Substitutions in an antibody Fv against the toxin RelE

A protein surface crowded with lysine and arginine poses a chemical problem. Each side chain ends in a positive charge that water solvates well, so a binder must compensate for any water it displaces while also accommodating the greasy stem beneath the charge. The target here, the addiction module toxin RelE from an unclassified Nostoc, presents such a surface, with arginines on strands and lysines in nearby loops. All structures and binding effects below are computational predictions, with no experimental measurement behind them.

Target sequence: MYKIEFSPKAERAFSKLSELVREKITLKIDNLTFDPRPPGVKKLKGGKNQYRIRVENYRILYTIEDSILLILIVDLGDRKEIYKNM

Starting Fv: VH: QVQLVETGGGLVQPGGSLRLSCEASEITISDYAMTWVRQAPGKGLEWVSLIDTDGETHLSDSLKGRFTVSRDNSKNTMNLEMNSLRAGDTAVYYCARVNESLFNALDVWGQGTTVTVSS VL: AIQLTQSPSSLSASVGDRVTITCQATHDTNLEMNWYQQKPGKAPKLLIYDDDTLHTGVPSRFSGSGFGTTFTFTISSLQPEDIATYFCHQDLEDFMIFGPGTKVEIK

Modelled complex:
Amino acid sequence: MYKIEFSPKAERAFSKLSELVREKITLKIDNLTFDPRPPGVKKLKGGKNQYRIRVENYRILYTIEDSILLILIVDLGDRKEIYKNM
Amino acid sequence: QVQLVETGGGLVQPGGSLRLSCEASEITISDYAMTWVRQAPGKGLEWVSLIDTDGETHLSDSLKGRFTVSRDNSKNTMNLEMNSLRAGDTAVYYCARVNESLFNALDVWGQGTTVTVSS
Amino acid sequence: AIQLTQSPSSLSASVGDRVTITCQATHDTNLEMNWYQQKPGKAPKLLIYDDDTLHTGVPSRFSGSGFGTTFTFTISSLQPEDIATYFCHQDLEDFMIFGPGTKVEIK
Repeated sequence: MYKIEFSPKAERAFSKLSELVREKITLKIDNLTFDPRPPGVKKLKGGKNQYRIRVENYRILYTIEDSILLILIVDLGDRKEIYKNM
Repeated sequence: QVQLVETGGGLVQPGGSLRLSCEASEITISDYAMTWVRQAPGKGLEWVSLIDTDGETHLSDSLKGRFTVSRDNSKNTMNLEMNSLRAGDTAVYYCARVNESLFNALDVWGQGTTVTVSS
Repeated sequence: AIQLTQSPSSLSASVGDRVTITCQATHDTNLEMNWYQQKPGKAPKLLIYDDDTLHTGVPSRFSGSGFGTTFTFTISSLQPEDIATYFCHQDLEDFMIFGPGTKVEIK
């Protein structure tokens, strides 16, 4: 249903992860194509229309463009690092 | 340093009205979701209302119909209109900033303004 | 509807003691917990967000943990300046909720 795209920043962060972590994150991201607002999602209230999902100690930040069925993965990483970049 | 300052508190009779203001400094208030939280004497914190960056408002169910939250971007203020006040509305009213970088935690608080509803 | 409770409602401890406060949700929201400190006569101050992440400038003696419906807040070595009421908090889609608070005093 929804198409997934990665920002350059998110692509770099993803490539640095271990294979095991990439596999877990990929499963979570793939589920967004069917349900862009899954249980446990949080909409961030900063006006950027960003959402956050959790995978263990990792956070995935993304936007949803419902009109064109697009999910853009904006950033991802360990929660201690991701808040420094926001 | 980001600061929030509440004004407009005071003594009011039951059934009366009051308007609180929260003025922000060193930030543009419309860039953030903003919230009101109150605390009755000797009691805990109770969420009152929120206005998001798009101007959409949310209020505690028990306060709908009596309270209205709004923002005046020209004055860099968030406001709380309180009508049909009751003794149970006696509290210190705080405004606070919602910080999306902290997953919507409340990272800046004002010092509060006191509303006393008494006959 | 979801509610947060805290235990104990108050406690008294000596300087240097380990203090633990529990926040209990009535059901699992799968959302992070935040913690605030309110010193007497002052506004609340954010200490911990995202379950266990310390806000900037918060001393390392403070910590948080938990998952599901049970979350804990710990002061590893109580200091005199830690006299305060501590609140847990969750941000939901259309509203926010706070725990009732735990008052911490020095013996």

The prefixes H: and L: mark the antibody's heavy and light chains, and unprefixed residues belong to the target. Numbering is sequential along each chain. Each variant is built from and compared with the reference, the best design so far.

1. L:Asp50→Gly changes a CDR-L2 residue that forms a salt bridge with Arg59 and a backbone hydrogen bond with Arg79. As a result, predicted affinity falls sharply. No reliable binding arrangement emerges. Glycine has no charge to offer Arg59, which probably explains much of the loss.

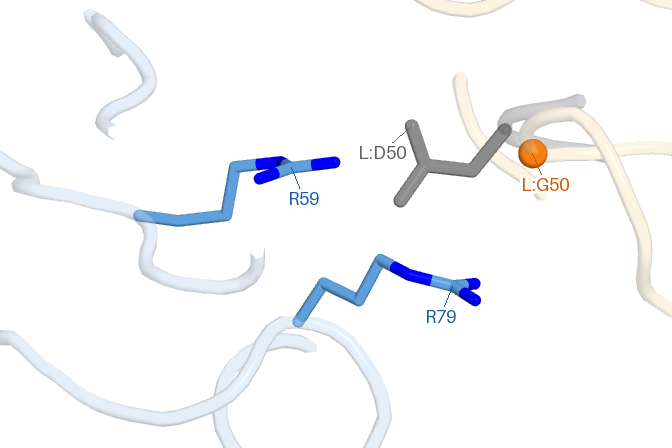
L:Asp50→Gly near Arg59 and Arg79, with the old side chain in gray, the new residue in orange and target residues in blue. Each close-up shows one of several predicted models, with close polar atoms joined by dashes; the text goes by what most predictions agree on, which may be fewer bonds.

2. L:Asp50→Pro replaces the same partner of Arg59 and Arg79. The variant is predicted to be a far worse binder, and its placement is again uncertain. Since flexible glycine and rigid proline both fare badly, the missing carboxylate is the simplest shared explanation.

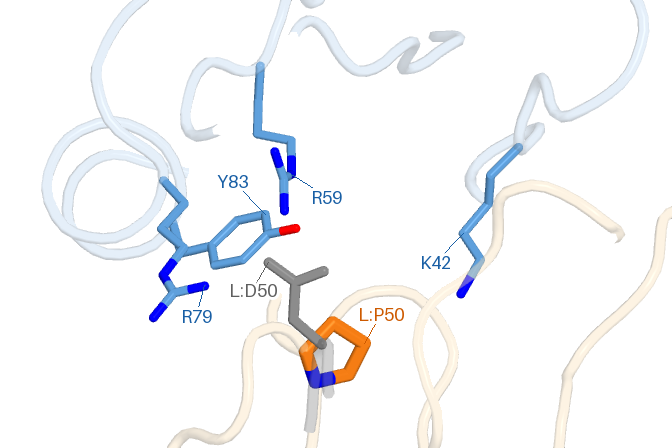
L:Asp50→Pro with Lys42, Arg59, Arg79 and Tyr83.

3. H:Asp54→Glu lengthens a CDR-H2 residue with no lasting target contact, and L:Thr53→Ile replaces a CDR-L2 residue resting on Tyr83. The computed verdict is a gain, and both enter the reference. H:Glu54 still makes no steady contact, while L:Ile53 lies against Arg79 and Lys80, and L:Leu31 reaches Gly40. Isoleucine may suit the hydrocarbon stems of those basic residues, although neither substitution is tested alone.

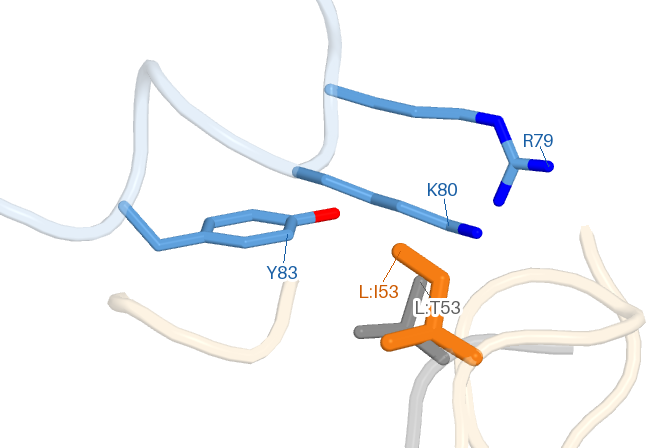
L:Thr53→Ile with Arg79, Lys80 and Tyr83.

4. L:Asp91→Trp replaces a CDR-L3 residue that pairs with both Lys42 and Lys45. The change seems to hurt predicted binding. Tryptophan leans on Lys45, which finds new partners in L:Glu93 and L:Asp94 but loses H:Leu50, and the bridge from L:Asp50 to Arg79 also disappears. The rearrangement apparently cannot replace one carboxylate serving two lysines.

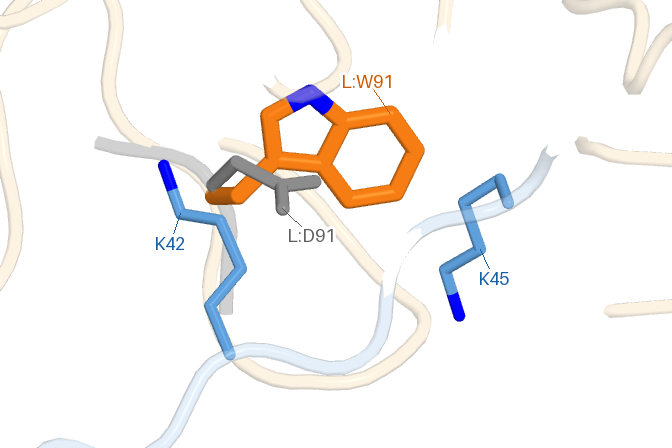
L:Asp91→Trp with Lys42 and Lys45.

5. H:Phe103→Trp enlarges a CDR-H3 ring that lies against Arg52 and Arg59, at a position with a backbone hydrogen bond to Lys42. Predicted affinity is neither gained nor lost, so the reference stands. Tryptophan keeps those contacts and adds Leu44, Leu61, Arg79, Ile82 and Tyr83, while L:Leu31 leaves Gly40. Touching more of the target does not automatically improve a design.

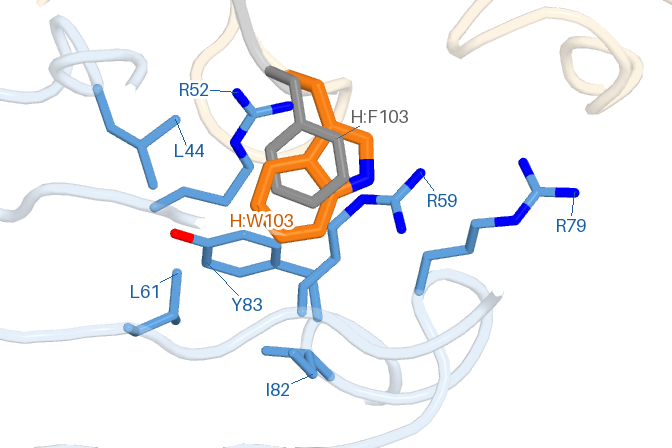
H:Phe103→Trp among Leu44, Arg52, Arg59, Leu61, Arg79, Ile82 and Tyr83.

6. H:Glu100→Thr is combined with L:Asn30→Ser. The CDR-H3 glutamate bridges to Lys48, touches Leu44 and Gly46, and hydrogen-bonds to the Gly46 backbone; the CDR-L1 asparagine touches Gly40 and hydrogen-bonds to Arg54. This is probably a weaker binder, according to the prediction. Threonine retains only Leu44, and serine has just a backbone hydrogen bond with Arg54. H:Glu54 now touches Lys48, but H:Thr53 loses Gly47 and H:Val98 loses Lys45. The shorter side chains seem to loosen the hold on the target's loops.

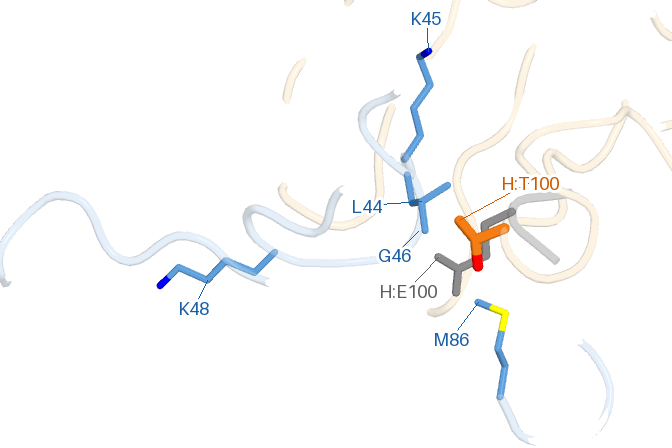
H:Glu100→Thr with Leu44, Lys45, Gly46, Lys48 and Met86.

7. H:Ala33→Met, L:Asp50→His and L:Leu92→Ala come together. The CDR-H1 alanine sits against Lys45, the aspartate bridges Arg59 and Arg79, and the CDR-L3 leucine grazes Lys45. The predicted verdict is a large loss, with no dependable model of the complex. Removing the charge at L:50 could suffice, given the glycine and proline results, though methionine may also crowd Lys45.

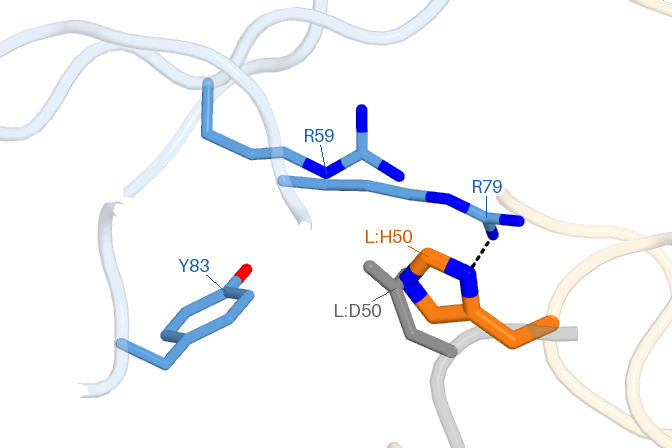
L:Asp50→His with Arg59, Arg79 and Tyr83.

8. This variant combines H:Thr53→Ala, L:Glu32→Gln and L:Asp51→Ser. The CDR-H2 threonine covers Gly46 and Gly47, the CDR-L1 glutamate pairs with Lys42 and Arg52, and the CDR-L2 aspartate pairs with Arg54. The changes seem to hurt modelled binding badly. Alanine only brushes the loop, glutamine rests on Arg54, and serine has no stable partner. L:Asp50 gains a bridge to Arg52 but loses the one to Arg79. Neutralizing two acids is a likely cause, with thinner packing perhaps contributing.

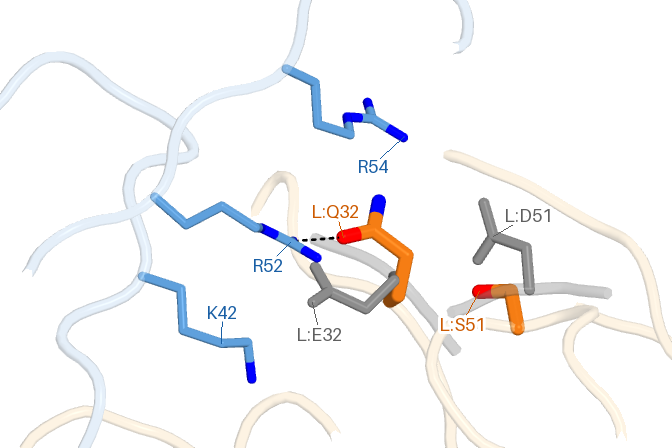
L:Glu32→Gln and L:Asp51→Ser with Lys42, Arg52 and Arg54.

9. H:Leu50→Asp and L:Leu92→Tyr replace leucines that touch Lys45, the latter only lightly, while L:Asp50→Arg replaces the partner of Arg59 and Arg79. As a result, much predicted affinity is lost. The Fv cannot be placed with confidence. An arginine facing other arginines should be repelled, though the two leucine substitutions may share the blame.

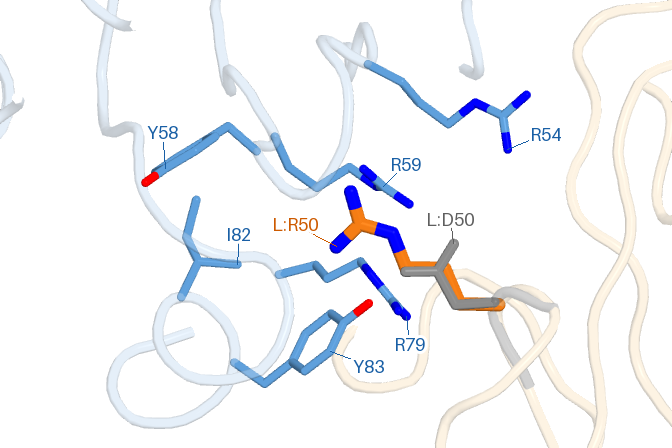
L:Asp50→Arg, laid onto the reference pose, with Arg54, Tyr58, Arg59, Arg79, Ile82 and Tyr83.

10. H:Ala33→Met enlarges the small neighbor of Lys45, and L:Asp51→Asn neutralizes the partner of Arg54. The variant is expected to be a much poorer binder, and it yields no trustworthy arrangement. Asparagine keeps aspartate's shape without its charge, so a lost salt bridge is plausible, but crowding by methionine fits equally well.

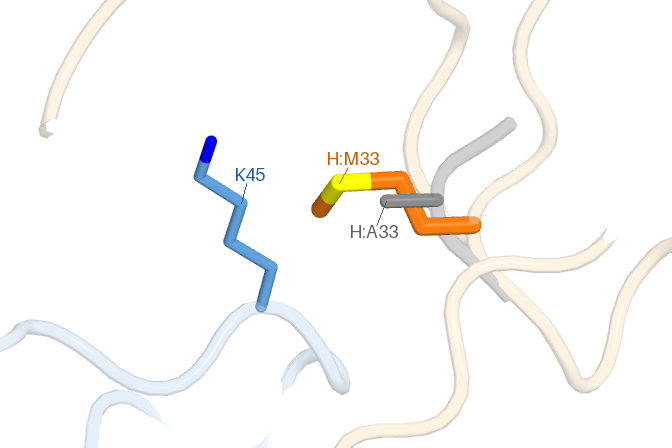
H:Ala33→Met beside Lys45.

11. H:Thr53→Val swaps a hydroxyl for a methyl on the residue covering Gly46 and Gly47. The verdict is a predicted gain, making this the reference. Valine touches the same glycines, H:Glu100 adds packing against Lys48, and L:Leu31 slips off Gly40. The contacts change little, but covering this loop with a nonpolar group may cost less than burying a hydroxyl.

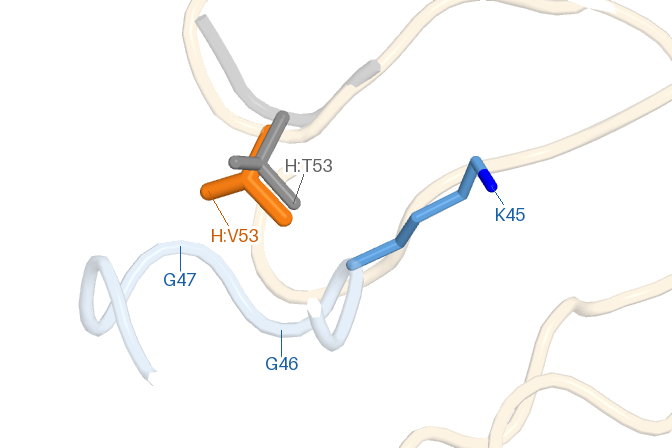
H:Thr53→Val with Lys45, Gly46 and Gly47.

12. H:Glu100→Gln, H:Phe103→Gln and L:Glu32→Phe alter, respectively, the partner of Gly46 and Lys48, the ring against Arg52 and Arg59, and the acid pairing with Lys42 and Arg52. The combination seems to do great harm to predicted binding. No convincing complex forms. Two more deleted negative charges offer a likely reason, although the individual effects cannot be separated.

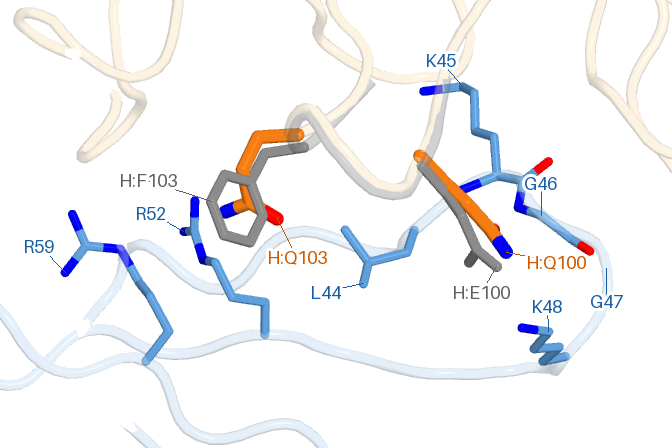
H:Glu100→Gln and H:Phe103→Gln, laid onto the reference pose, with Leu44 through Lys48, Arg52 and Arg59.

13. L:Leu31→Asn replaces a CDR-L1 residue lying against Lys42. As a result, predicted affinity drops. Asparagine hydrogen-bonds to that lysine instead of packing on it. A bond that water could also supply may be poor payment for the lost nonpolar contact.

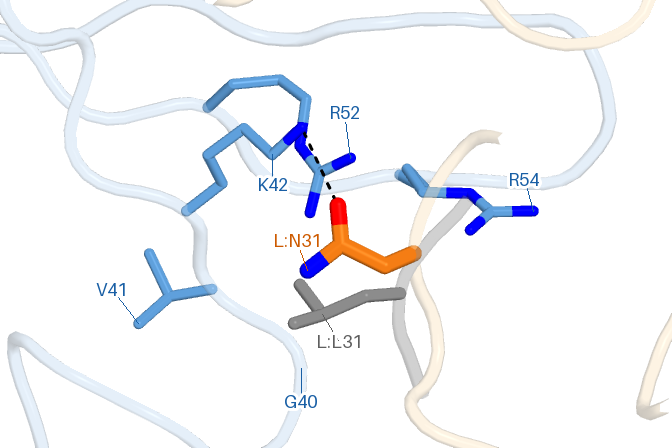
L:Leu31→Asn with Gly40, Val41, Lys42, Arg52 and Arg54.

14. L:Tyr49→Phe removes the hydroxyl from a framework residue that only skims Tyr83. This is probably a better binder by computation, and it becomes the reference. Phenylalanine settles against Tyr83, H:Glu100 reaches Leu44, H:Ser101 hydrogen-bonds to the Met86 backbone, and L:Leu31 regains Gly40. Meanwhile H:Phe103 leaves Arg59, L:Glu32 loses its Lys42 bridge, and L:Asp50 loses its backbone bond with Arg79. Closer ring packing may drive the gain, but the wider shift makes that uncertain.

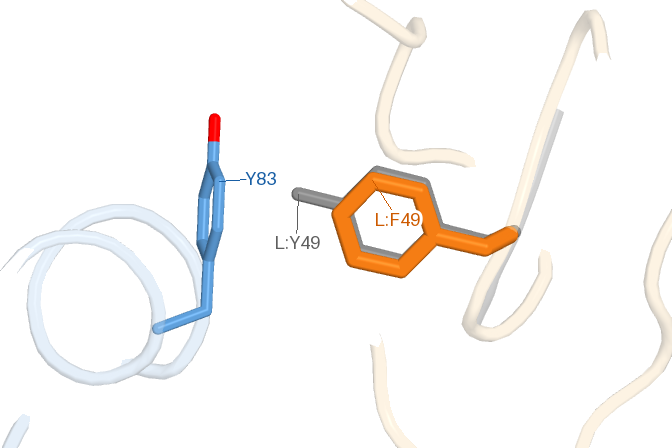
L:Tyr49→Phe beside Tyr83.

15. H:Leu102→Ile, H:Phe103→Arg and L:Asp50→Gln are made together. In the current reference, the CDR-H3 leucine touches Tyr83, the phenylalanine touches Arg52, Tyr83 and Met86, and the aspartate bridges Arg52 and Arg59. The computed verdict is a heavy loss, with the binding arrangement unresolved. Adding a positive charge near Arg52 while removing a negative one probably works against this basic surface twice over.

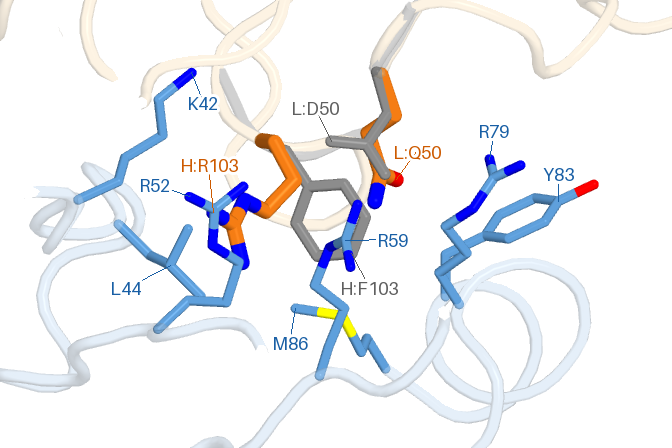
H:Phe103→Arg and L:Asp50→Gln, laid onto the reference pose, with Lys42, Leu44, Arg52, Arg59, Arg79, Tyr83 and Met86.

16. H:Phe103→Val, L:Leu31→Val and L:Glu32→Asp each shorten a side chain. The phenylalanine touches Arg52, Tyr83 and Met86, the leucine touches Gly40 and Lys42, and the glutamate bridges Arg52, Arg54 and Arg59. The changes seem to help predicted binding, and all are kept. H:Val103 rests on Lys42 and Tyr83, L:Val31 grazes Lys42 and Arg54, and L:Asp32 pairs with Lys42 and Arg52. L:Asp50 gains a hydrogen bond to Tyr83, which H:Leu102 no longer touches, and H:Glu100 reaches Met86. Smaller residues that preserve charge and nonpolar character may fit better together, but none can be credited alone.

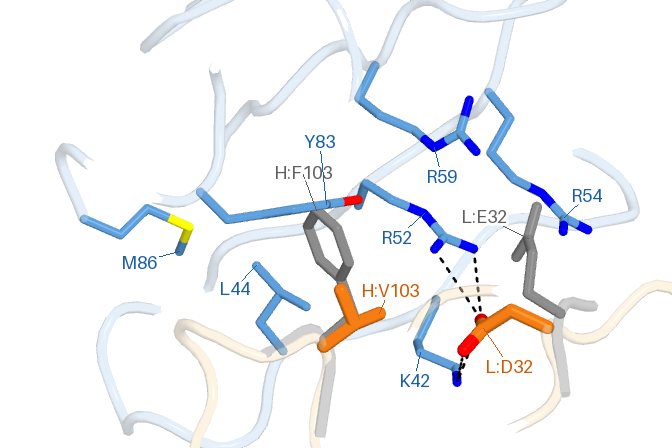
H:Phe103→Val and L:Glu32→Asp with Lys42, Leu44, Arg52, Arg54, Arg59, Tyr83 and Met86.

Variant 16 is the best design overall, predicted to bind far better than the start and with a confidently modelled interface. It carries H:Val53, H:Glu54, H:Val103, L:Val31, L:Asp32, L:Phe49 and L:Ile53.

Final Fv: VH: QVQLVETGGGLVQPGGSLRLSCEASEITISDYAMTWVRQAPGKGLEWVSLIDVEGETHLSDSLKGRFTVSRDNSKNTMNLEMNSLRAGDTAVYYCARVNESLVNALDVWGQGTTVTVSS VL: AIQLTQSPSSLSASVGDRVTITCQATHDTNVDMNWYQQKPGKAPKLLIFDDDILHTGVPSRFSGSGFGTTFTFTISSLQPEDIATYFCHQDLEDFMIFGPGTKVEIK

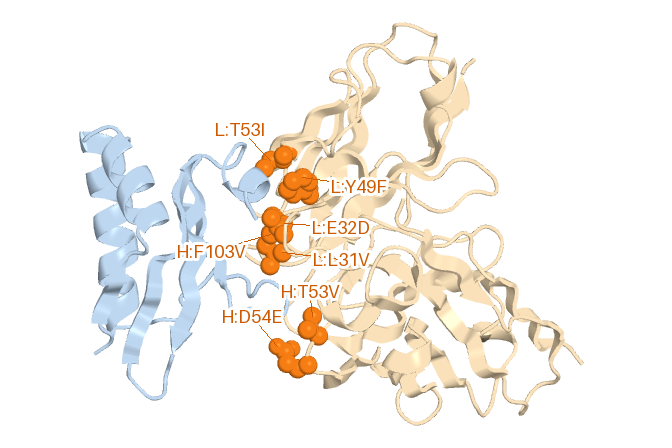
The final complex, with the target in pale blue, the Fv in pale orange and side chains that differ from the start as orange spheres.

Against this target, the predictions favor carboxylates facing the basic residues. L:Asp50 pairs with Arg52 and Arg59, and L:Asp91 with Lys42 and Lys45; single substitutions support keeping both. L:Asp32 pairs with Lys42 and Arg52, L:Asp51 with Arg54, and H:Glu100 with Lys48, though these positions change only in combinations. L:Asp52, which meets Arg79, and H:Asn104, which hydrogen-bonds to the Lys43 and Lys45 backbones, are never varied.

Around these polar contacts, the predictions favor nonpolar side chains: valine at H:53 over Gly46 and Gly47, phenylalanine at L:49 against Tyr83 and, less certainly, isoleucine at L:53 against Arg79 and Tyr83. Small nonpolar residues are accepted at L:31 and H:103, and extra bulk at H:103 brings no predicted benefit. The things to avoid are neutralizing an interface acid, making L:31 polar and, on the evidence of combined substitutions, placing arginine near the target's arginines or enlarging H:Ala33 beside Lys45.